Client: The target is 2-C-methyl-D-erythritol 2,4-cyclodiphosphate synthase from a Gammaproteobacteria bacterium, and the binder is a nanobody. Both are numbered sequentially along the chains shown.

Target: MTSDLRIGFGVDYHQIQKGNSMILGGIEIDCGYSIIAHSDGDIILHSVCDALLGAASMGDLGTVFTEDESTKNISSSVLLNQVLNLISKGSYQIVNLDITYVGEVPRISKHREKILSNLSKLMNLNEELLSIKSTTTDKLGAIGNREGIACYCSALIQKK

Starting nanobody: QVQLVESGGGLVQPGGSLRLSCAASRSISSYVELGWYRQAPGKERESVASHFKNGKTTYADSVKGRFTISRDNAKNTVYLQMNSLKPEDTAVYYCTTYKFYTNEESWGQGTQVTVSS

This is the structural model for those sequences.
């Protein structure tokens, strides 16, 4: 029995506007909308990062950054790599991840295989340990009106 | 850029104690992780202890319960209190810093700890 298992939960959301594309899970998707963010706004990768940090009791992305600030220009794929380095320094390994995207656009199901393949490469993790699902809010609220998107990630990690 | 200088090593008998210090040339409050590694002759470097910015600490299984890492941000100093020392703890001990944004690691020159009767 493993008493050294840890669960983490990451949440991220952003406003969106009419535009050309979004970057989600490190994949550019031409969907007629863009994310309003200083970075690439990749809420899939951000929620993954926060889930992993939370599982390791290391806080969230806001906690690990320095005040120095030029973080505005760093891609979310690079942030994920740095989070993975930090998880490794804590002597943790990833067991699995479960991701839920909430939004009216884009239709994640058409891109699921590409997103999972890219996450597998970025994280050096077998695709069988990764799951991405999607839903809408049934047109309720800001997300239902195409004004925002959300992503949730559960992560299981273990010591060693 | 940051200079790390370890001190406090030496020769000690089994069961004894030592306190290692690591003085940094710059503020340590911004580093996401401060750590101690060690390297015994003929072995690879191994992590001993880490102190994260949010206050979390981690330890190698071989030192858990015997070693304590701490920091003093006002003095820009990281400490490793080593109790109940064993011959297996004999190594050169290195202080490290890790800055998340730049993915930078910095290392000191090391201090020798020898545990021998």
């Amino acid at each position: 029995m493993t008493s050294d298992l840890r669960i983490g939960f990451g949440v991220d959301y952003h406003q969106i506007q009419k535009g050309n594309s979004m970057i989600l899970g490190g994949i550019e998707i031409d969907c007629g909308y863009s994310i309003i963010a200083h970075s690439d706004g990749d809420i899939i990768l951000h929620s993954v990062c926060d889930a992993l940090l939370g599982a390791a009791s290391m806080g969230d992305l806001g906690t690990v950054f320095t005040e120095d600030e030029s973080t505005k220009n760093i891609s979310s794929s690079v942030l994920l790599n740095q989070v993975l380095n930090l998880i490794s320094k804590g002597s943790y390994q990833i067991v699995n991840l479960d991701i839920t995207y909430v939004g009216e656009v884009p239709r994640i199901s058409k891109h699921r295989e590409k997103i999972l393949s890219n996450l597998s490469k970025l994280m050096n993790l077998n695709e069988e340990l990764l799951s991405i699902k999607s839903t809408t809010t049934d047109k309720l609220g800001a997300i239902g009106n195409r004004e925002g998107i959300a992503c949730y990630c559960s992560a299981l990690i273990q010591k060693k | 850029q940051v200079q790390l200088v370890e001190s406090g090593g030496g020769l000690v008998q089994p069961g004894g104690s030592l306190r290692l210090s690591c003085a940094a040339s710059r503020s340590i409050s911004s580093y996401v992780e401060l750590g101690w590694y060690r390297q015994a002759p003929g072995k690879e470097r191994e992590s001993v202890a880490s102190h994260f910015k949010n206050g979390k600490t981690t330890y190698a299984d071989s030192v858990k319960g015997r070693f304590t890492i701490s920091r003093d941000n006002a003095k820009n100093t990281v400490y490793l209190q080593m109790n109940s020392l064993k011959p297996e703890d004999t190594a050169v001990y290195y202080c490290t810093t890790y800055k998340f944004y730049t993915n930078e690691e910095s290392w000191g020159q090391g201090t020798q700890v020898t545990v021998s009767s």

The structures here are computed models, and every statement about binding is a prediction drawn from them, not a measurement.

Client: Round one is T102I, in CDR3. Thr102 only grazes the target's Gln82. Following this mutation, how does the binder compare with the baseline in its binding to the target?

Consultant: It is predicted to bind worse than the baseline, so the starting design stays. The model finds no dependable placement for the variant, which leaves no new contacts to read. Isoleucine swaps a polar side chain for a greasy one, but the contacts don't show why that hurts.

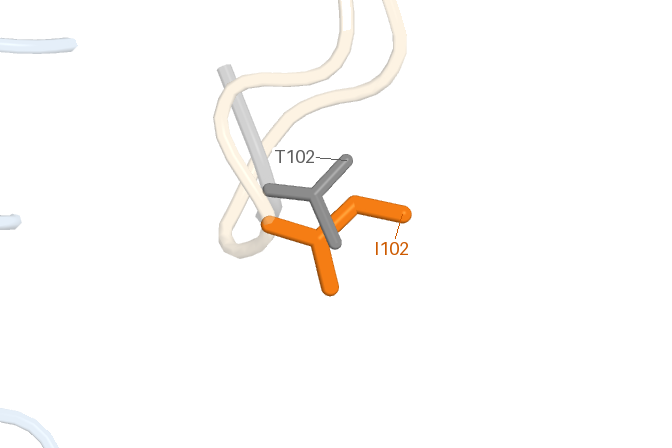
T102I, with the old side chain in gray and the new one in orange; no target residue (blue in these views) is close enough to be drawn. The close-ups each come from a single predicted structure, whose polar contacts are dashed; the text goes by what most predictions agree on, which may be fewer bonds.

Client: Round two combines E33Y in CDR1, T58Q in CDR2 and F100I in CDR3. Glu33 lies against the target's Lys89, Thr58 brushes Lys89 and Gly90, and Phe100 sits among Val64, Phe65, Leu79, Gln82, Val83 and Leu86. Is this variant a stronger binder?

Consultant: Yes, stronger by prediction, and it becomes the baseline. Tyr33 still lies against Lys89. Gln58 now hydrogen-bonds to the backbone of Gly90, probably because its side chain is longer than threonine's. Ile100 keeps only Val64, Phe65 and Gln82. The three changes came together, so none can claim the gain.

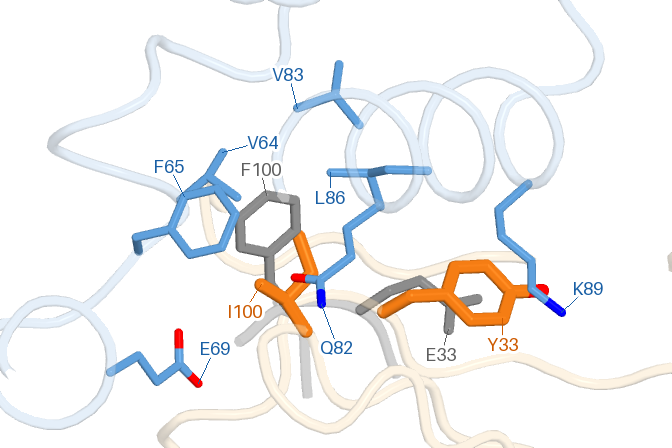
F100I and E33Y, with the target's Val64, Phe65, Glu69, Gln82, Val83, Leu86 and Lys89.

Client: Round three is S30G, in CDR1. In the current baseline, Ser30 has no steady contact with the target. What does the mutation do to the binder's affinity?

Consultant: Nothing meaningful; predicted affinity holds steady, and the baseline is unchanged. Gly30 has no steady contact either. A side chain that touches nothing probably has little to lose.

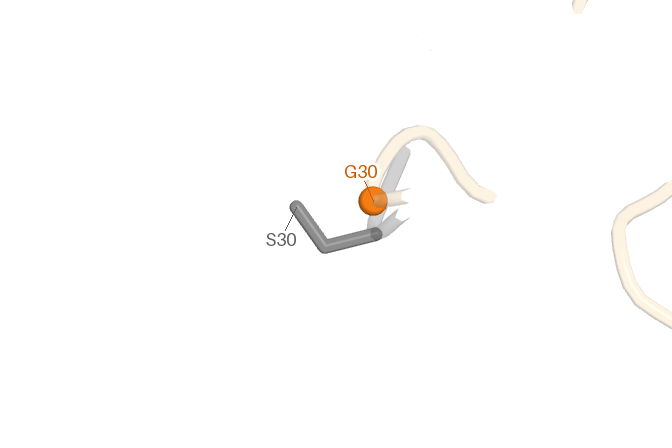
S30G, with no target residue close enough to be drawn.

Client: Round four joins F52L in CDR2 with Y98G and I100G in CDR3. Phe52 lies against the target's Met58 and Leu86. Tyr98 contacts Asn85 and hydrogen-bonds to it, while Ile100 nestles against Val64, Phe65 and Gln82. What would you expect if these were applied and tested against the target?

Consultant: Expect weaker binding; the baseline stays. Leu52 keeps Met58 but loses Leu86. Gly98 merely skims Lys89, and Gly100 skims Gln82. The whole pose shifts too, and Asn54 loses its hydrogen bond to the backbone of Ser57. The likely reason is that glycine has no side chain to fill the space of a tyrosine or an isoleucine, though the round can't apportion the loss.

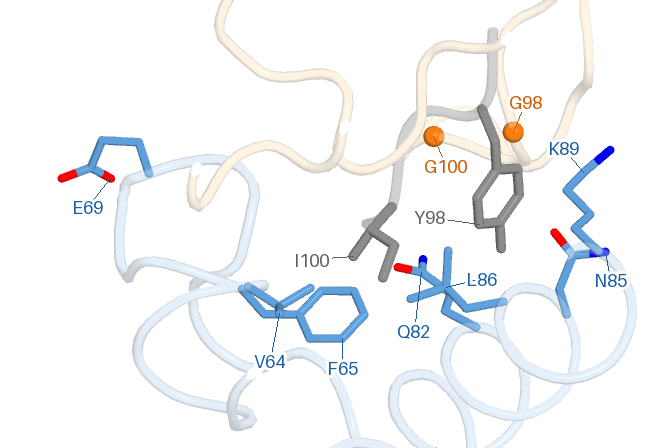
I100G and Y98G, with the target's Val64, Phe65, Glu69, Gln82, Asn85, Leu86 and Lys89.

Client: Round five stays in CDR2: S50T, K53R and N54Q. Ser50 grazes the target's Lys89, and Lys53 lightly touches Thr63, Val64 and Thr66. Asn54 hydrogen-bonds to the backbone of Ser57 and rests on Met58. Any binding benefit?

Consultant: None is predicted. The set is a large liability, and the baseline stays. The model can't place this variant reliably, so there are no contacts to explain the drop. All three replacements are bulkier than the originals, which may crowd the loop, but the round doesn't say which one matters.

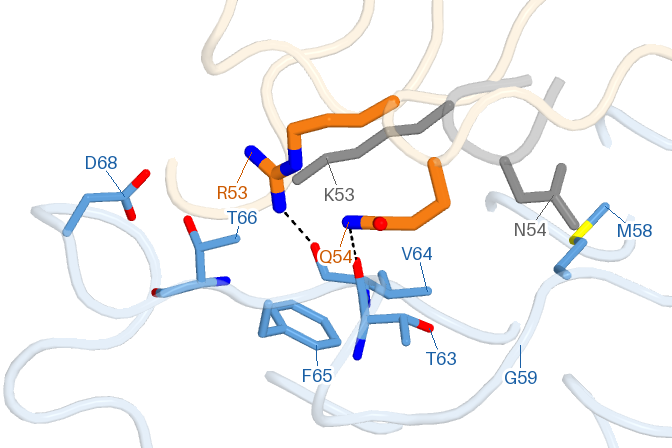
K53R and N54Q, with the target's Met58, Gly59, Thr63, Val64, Phe65, Thr66 and Asp68.

Client: Round six is K56N in CDR2 with N103Y and E105Y in CDR3. Lys56 hydrogen-bonds to the target's Tyr92 and to the backbone of Ala56 and lies against Ser57, although its charge sits near the like charge of Arg6. Asn103 hydrogen-bonds to Asn85, and Glu105 forms a salt bridge with Lys89. May I ask whether this variant binds more or less avidly than the baseline?

Consultant: Far less avidly, by prediction, so the baseline stays. Again no trustworthy pose emerges. Tyrosine carries no negative charge to pair with Lys89, so losing the salt bridge is a plausible part of the cost, but the other two changes are tangled up with it.

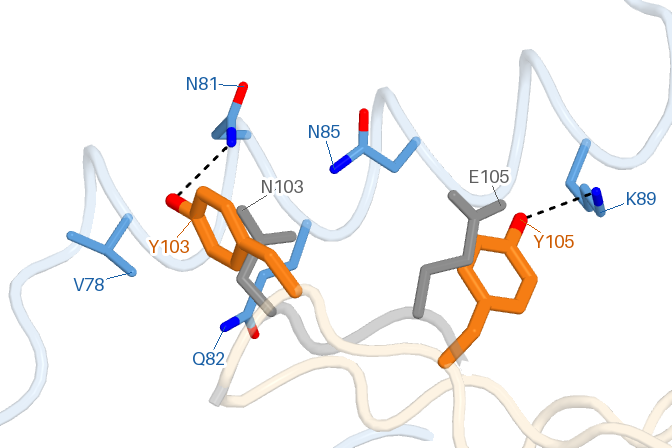
N103Y and E105Y, with the target's Val78, Asn81, Gln82, Asn85 and Lys89.

Client: Round seven is N103T alone. Asn103 hydrogen-bonds to the target's Asn85. How does the variant compare with the baseline?

Consultant: It is modelled as binding worse, and the baseline stays. Thr103 only brushes Gln82, and the bond to Asn85 is gone. Tyr98 picks up a hydrogen bond to Gln82, but Val32 leaves Val64 and the backbone of Tyr101 loses its hydrogen bond to Gln82. Threonine's shorter side chain probably can't replace what asparagine did.

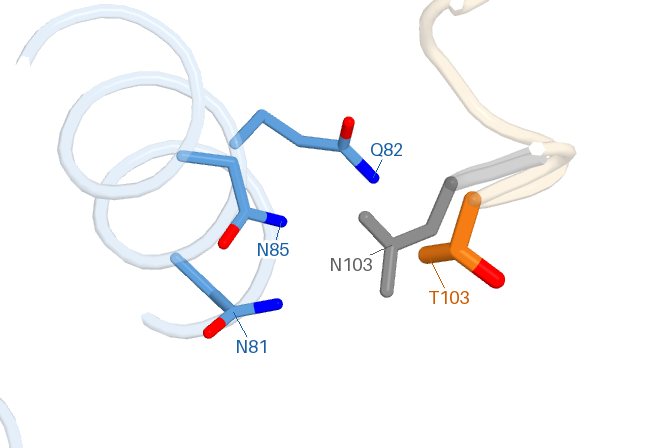
N103T, with the target's Asn81, Gln82 and Asn85.

Client: Round eight is I100F, restoring the starting residue. Ile100 rests against the target's Val64, Phe65 and Gln82. Is the variant a stronger binder?

Consultant: No, it is predicted to bind about as well, so the baseline keeps isoleucine. Phe100 adds contacts with Leu79 and Val83, and Lys53 gains a hydrogen bond to the backbone of Phe65. Both side chains are hydrophobic, which likely explains why either serves in this greasy patch.

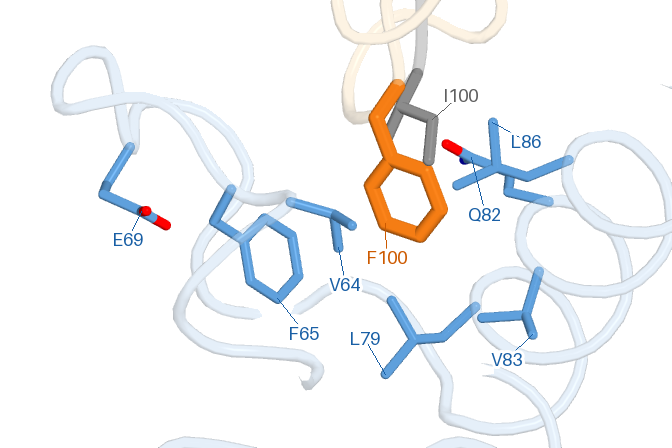
I100F, with the target's Val64, Phe65, Glu69, Leu79, Gln82, Val83 and Leu86.

Client: Round nine brings S50N and K56Y in CDR2 and E105I in CDR3. Ser50 grazes the target's Lys89, Lys56 holds Tyr92 and the backbone of Ala56, and Glu105 has its salt bridge with Lys89. What does this do to affinity?

Consultant: It lowers it greatly, by prediction, and the baseline stays. The model settles on no reliable pose. Isoleucine can't form a salt bridge, which probably contributes, but the three effects can't be separated.

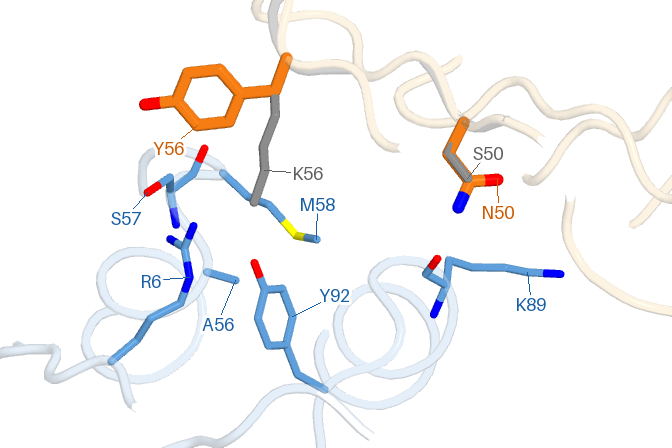
K56Y and S50N, with the variant laid onto the earlier design's pose, near the target's Arg6, Ala56, Ser57, Met58, Lys89 and Tyr92.

Client: Round ten is S50G, Y98D and Y101N. Ser50 grazes the target's Lys89, and Tyr98 contacts and hydrogen-bonds to Asn85. Tyr101 lies against Glu69, Lys72 and Ile74, hydrogen-bonds to the backbone of Glu69 and Lys72, and uses its own backbone to bond to Gln82. What would you expect?

Consultant: Expect weaker binding; the baseline stays. Gly50 has no steady contact, and Asp98 only skims Gln82, Asn85 and Lys89. Asn101 hydrogen-bonds to Ser70 instead. Elsewhere, Gln58 loses its bond to the backbone of Gly90. Aspartate lacks tyrosine's broad aromatic ring, a likely reason for the thinner contact at 98, but no single mutation can be blamed.

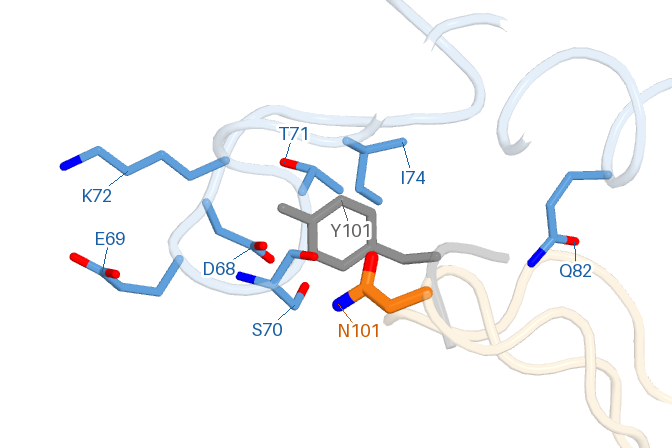
Y101N, with the target's Asp68, Glu69, Ser70, Thr71, Lys72, Ile74 and Gln82.

Client: Round eleven is S50T by itself, where Ser50 just grazes the target's Lys89. Any binding benefit?

Consultant: None; it is a severe liability in the predictions, and the baseline stays. No dependable pose comes back. Threonine is slightly larger than serine, so a tight fit is possible, but the contacts don't explain so big a drop. This one change could account for much of round five's loss.

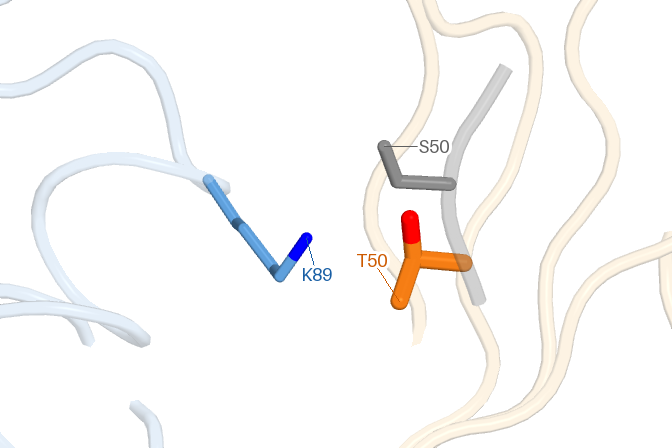
S50T, with the target's Lys89.

Client: Round twelve is S50G, I100K and E105I. Ser50 grazes the target's Lys89, Ile100 rests against Val64, Phe65 and Gln82, and Glu105 has the salt bridge with Lys89. Does this variant bind more or less avidly?

Consultant: Far less avidly, as predicted, and the baseline stays. Once more the model offers no firm placement. I100K puts a positive charge where the neighbors are largely hydrophobic, and E105I removes a charge that was paired. Both are plausible costs, but neither is isolated.

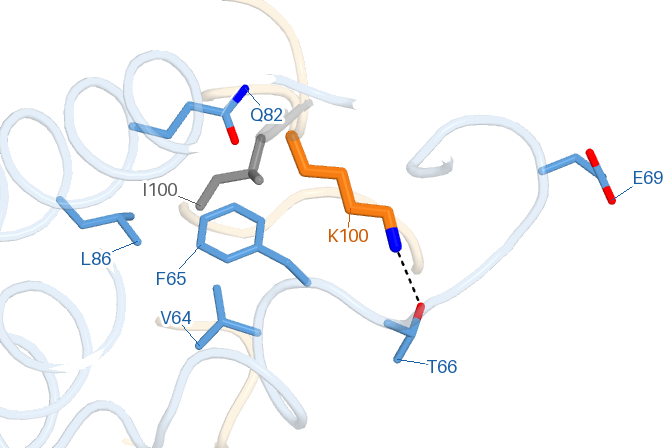
I100K, with the target's Val64, Phe65, Thr66, Glu69, Gln82 and Leu86.

Client: Round thirteen is N54S, in CDR2. Asn54 hydrogen-bonds to the backbone of the target's Ser57 and rests on Met58. How does the variant compare with the baseline?

Consultant: It is predicted to bind better, and it becomes the baseline. Ser54 keeps both contacts, while neighboring Lys53 gains a hydrogen bond to the backbone of Thr63. Serine is smaller yet still polar, which may be why it can hold the same bond and leave its neighbor more room.

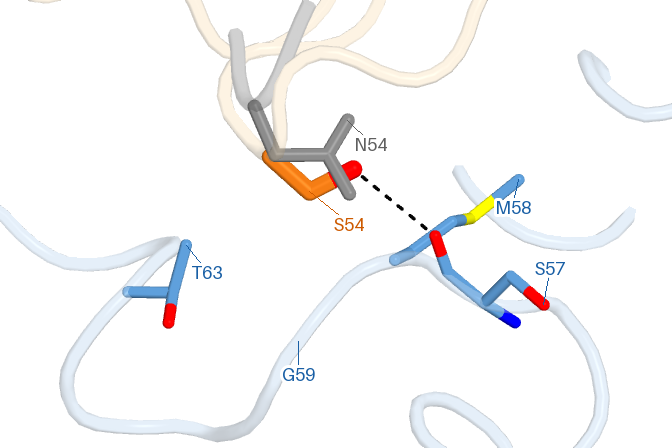
N54S, with the target's Ser57, Met58, Gly59 and Thr63.

Client: Round fourteen is Y101G, in CDR3. Tyr101 now lies against the target's Phe65 and Ile74, and its backbone hydrogen-bonds to Gln82. Is the variant a stronger binder?

Consultant: Yes, much stronger by prediction, and it becomes the baseline. Gly101 gives up the side-chain contacts but keeps the backbone bond to Gln82. Ile100 now reaches Leu86 and Lys56 lies against Tyr92, while Asn103 loses its bond to Asn85. Removing a bulky ring may let the neighbors settle better, though the contacts alone don't account for so large a gain.

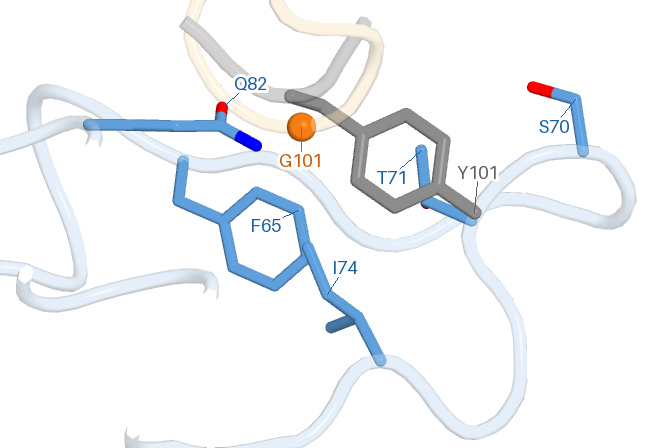
Y101G, with the target's Phe65, Ser70, Thr71, Ile74 and Gln82.

Client: Round fifteen is Q58T, Y98F and G101Y. Gln58 hydrogen-bonds to the backbone of the target's Gly90, Tyr98 bonds to Asn85 and lies against it and Lys89, and Gly101 has its backbone bond to Gln82. What does this do to affinity?

Consultant: It lowers it greatly, by prediction, and the baseline stays. Thr58 merely grazes Lys159. Phe98 keeps its contacts with Asn85 and Lys89 but, lacking a hydroxyl, not the hydrogen bond. Tyr101 touches Glu69 and Ile74 and retains the backbone bond. Losing two polar contacts is a likely part of the cost, but the shares can't be divided.

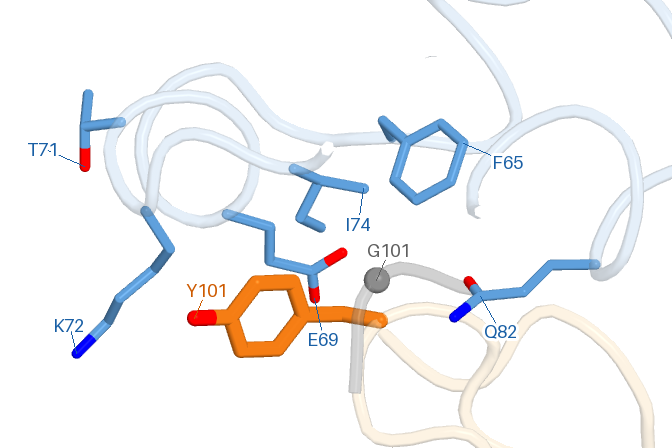
G101Y, with the target's Phe65, Glu69, Thr71, Lys72, Ile74 and Gln82.

Client: Which design is the best overall?

Consultant: The one from round fourteen, which carries E33Y, N54S, T58Q, F100I and Y101G. It is predicted to bind far better than the starting design.

Final nanobody: QVQLVESGGGLVQPGGSLRLSCAASRSISSYVYLGWYRQAPGKERESVASHFKSGKTQYADSVKGRFTISRDNAKNTVYLQMNSLKPEDTAVYYCTTYKIGTNEESWGQGTQVTVSS

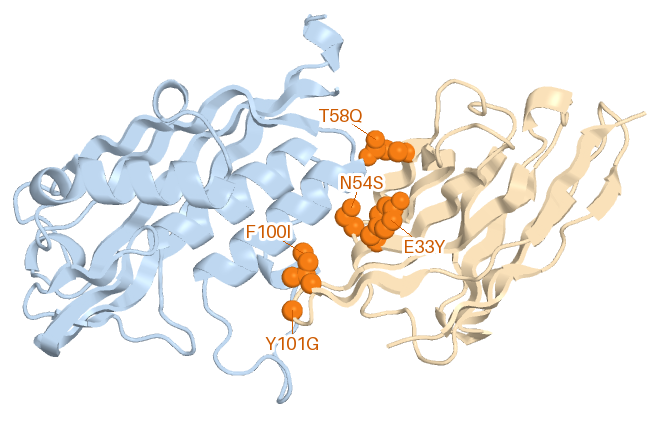
The whole final complex, with the target in pale blue, the binder in pale orange, and the side chains that differ from the start as orange spheres.

Client: So what does this target want from a binder?

Consultant: The predictions favor a hydrophobic side chain at 100, set among the target's Val64, Phe65, Gln82, Val83 and Leu86. Isoleucine and phenylalanine do about equally well there, while glycine and lysine appear only in losing combinations. Phe52 and Val32 extend that greasy contact.

Around it, polar groups need partners. Glu105 pairs with the target's Lys89, and every variant that drops this charge fares far worse, though always alongside other changes. Tyr98 suits Asn85 and Lys89 through both its ring and its hydrogen bond; its replacements all lose, but never alone. Gln58 reaches the backbone of Gly90, and Lys56 bonds to Tyr92 despite Arg6 nearby; the support for keeping both also comes from combined changes. Asn103 is better kept than cut to threonine, even though its bond to Asn85 is absent from the best design.

Small residues matter as well. Position 54 favors serine, which holds the backbone of Ser57. Position 101 favors glycine, whose backbone bonds to Gln82 without a bulky side chain. Position 50 is best left as serine: threonine alone is predicted to be very costly, for reasons the contacts don't reveal. Avoid adding bulk at 50 or 101, burying a charge at 100, or leaving Lys89 without its acidic partner.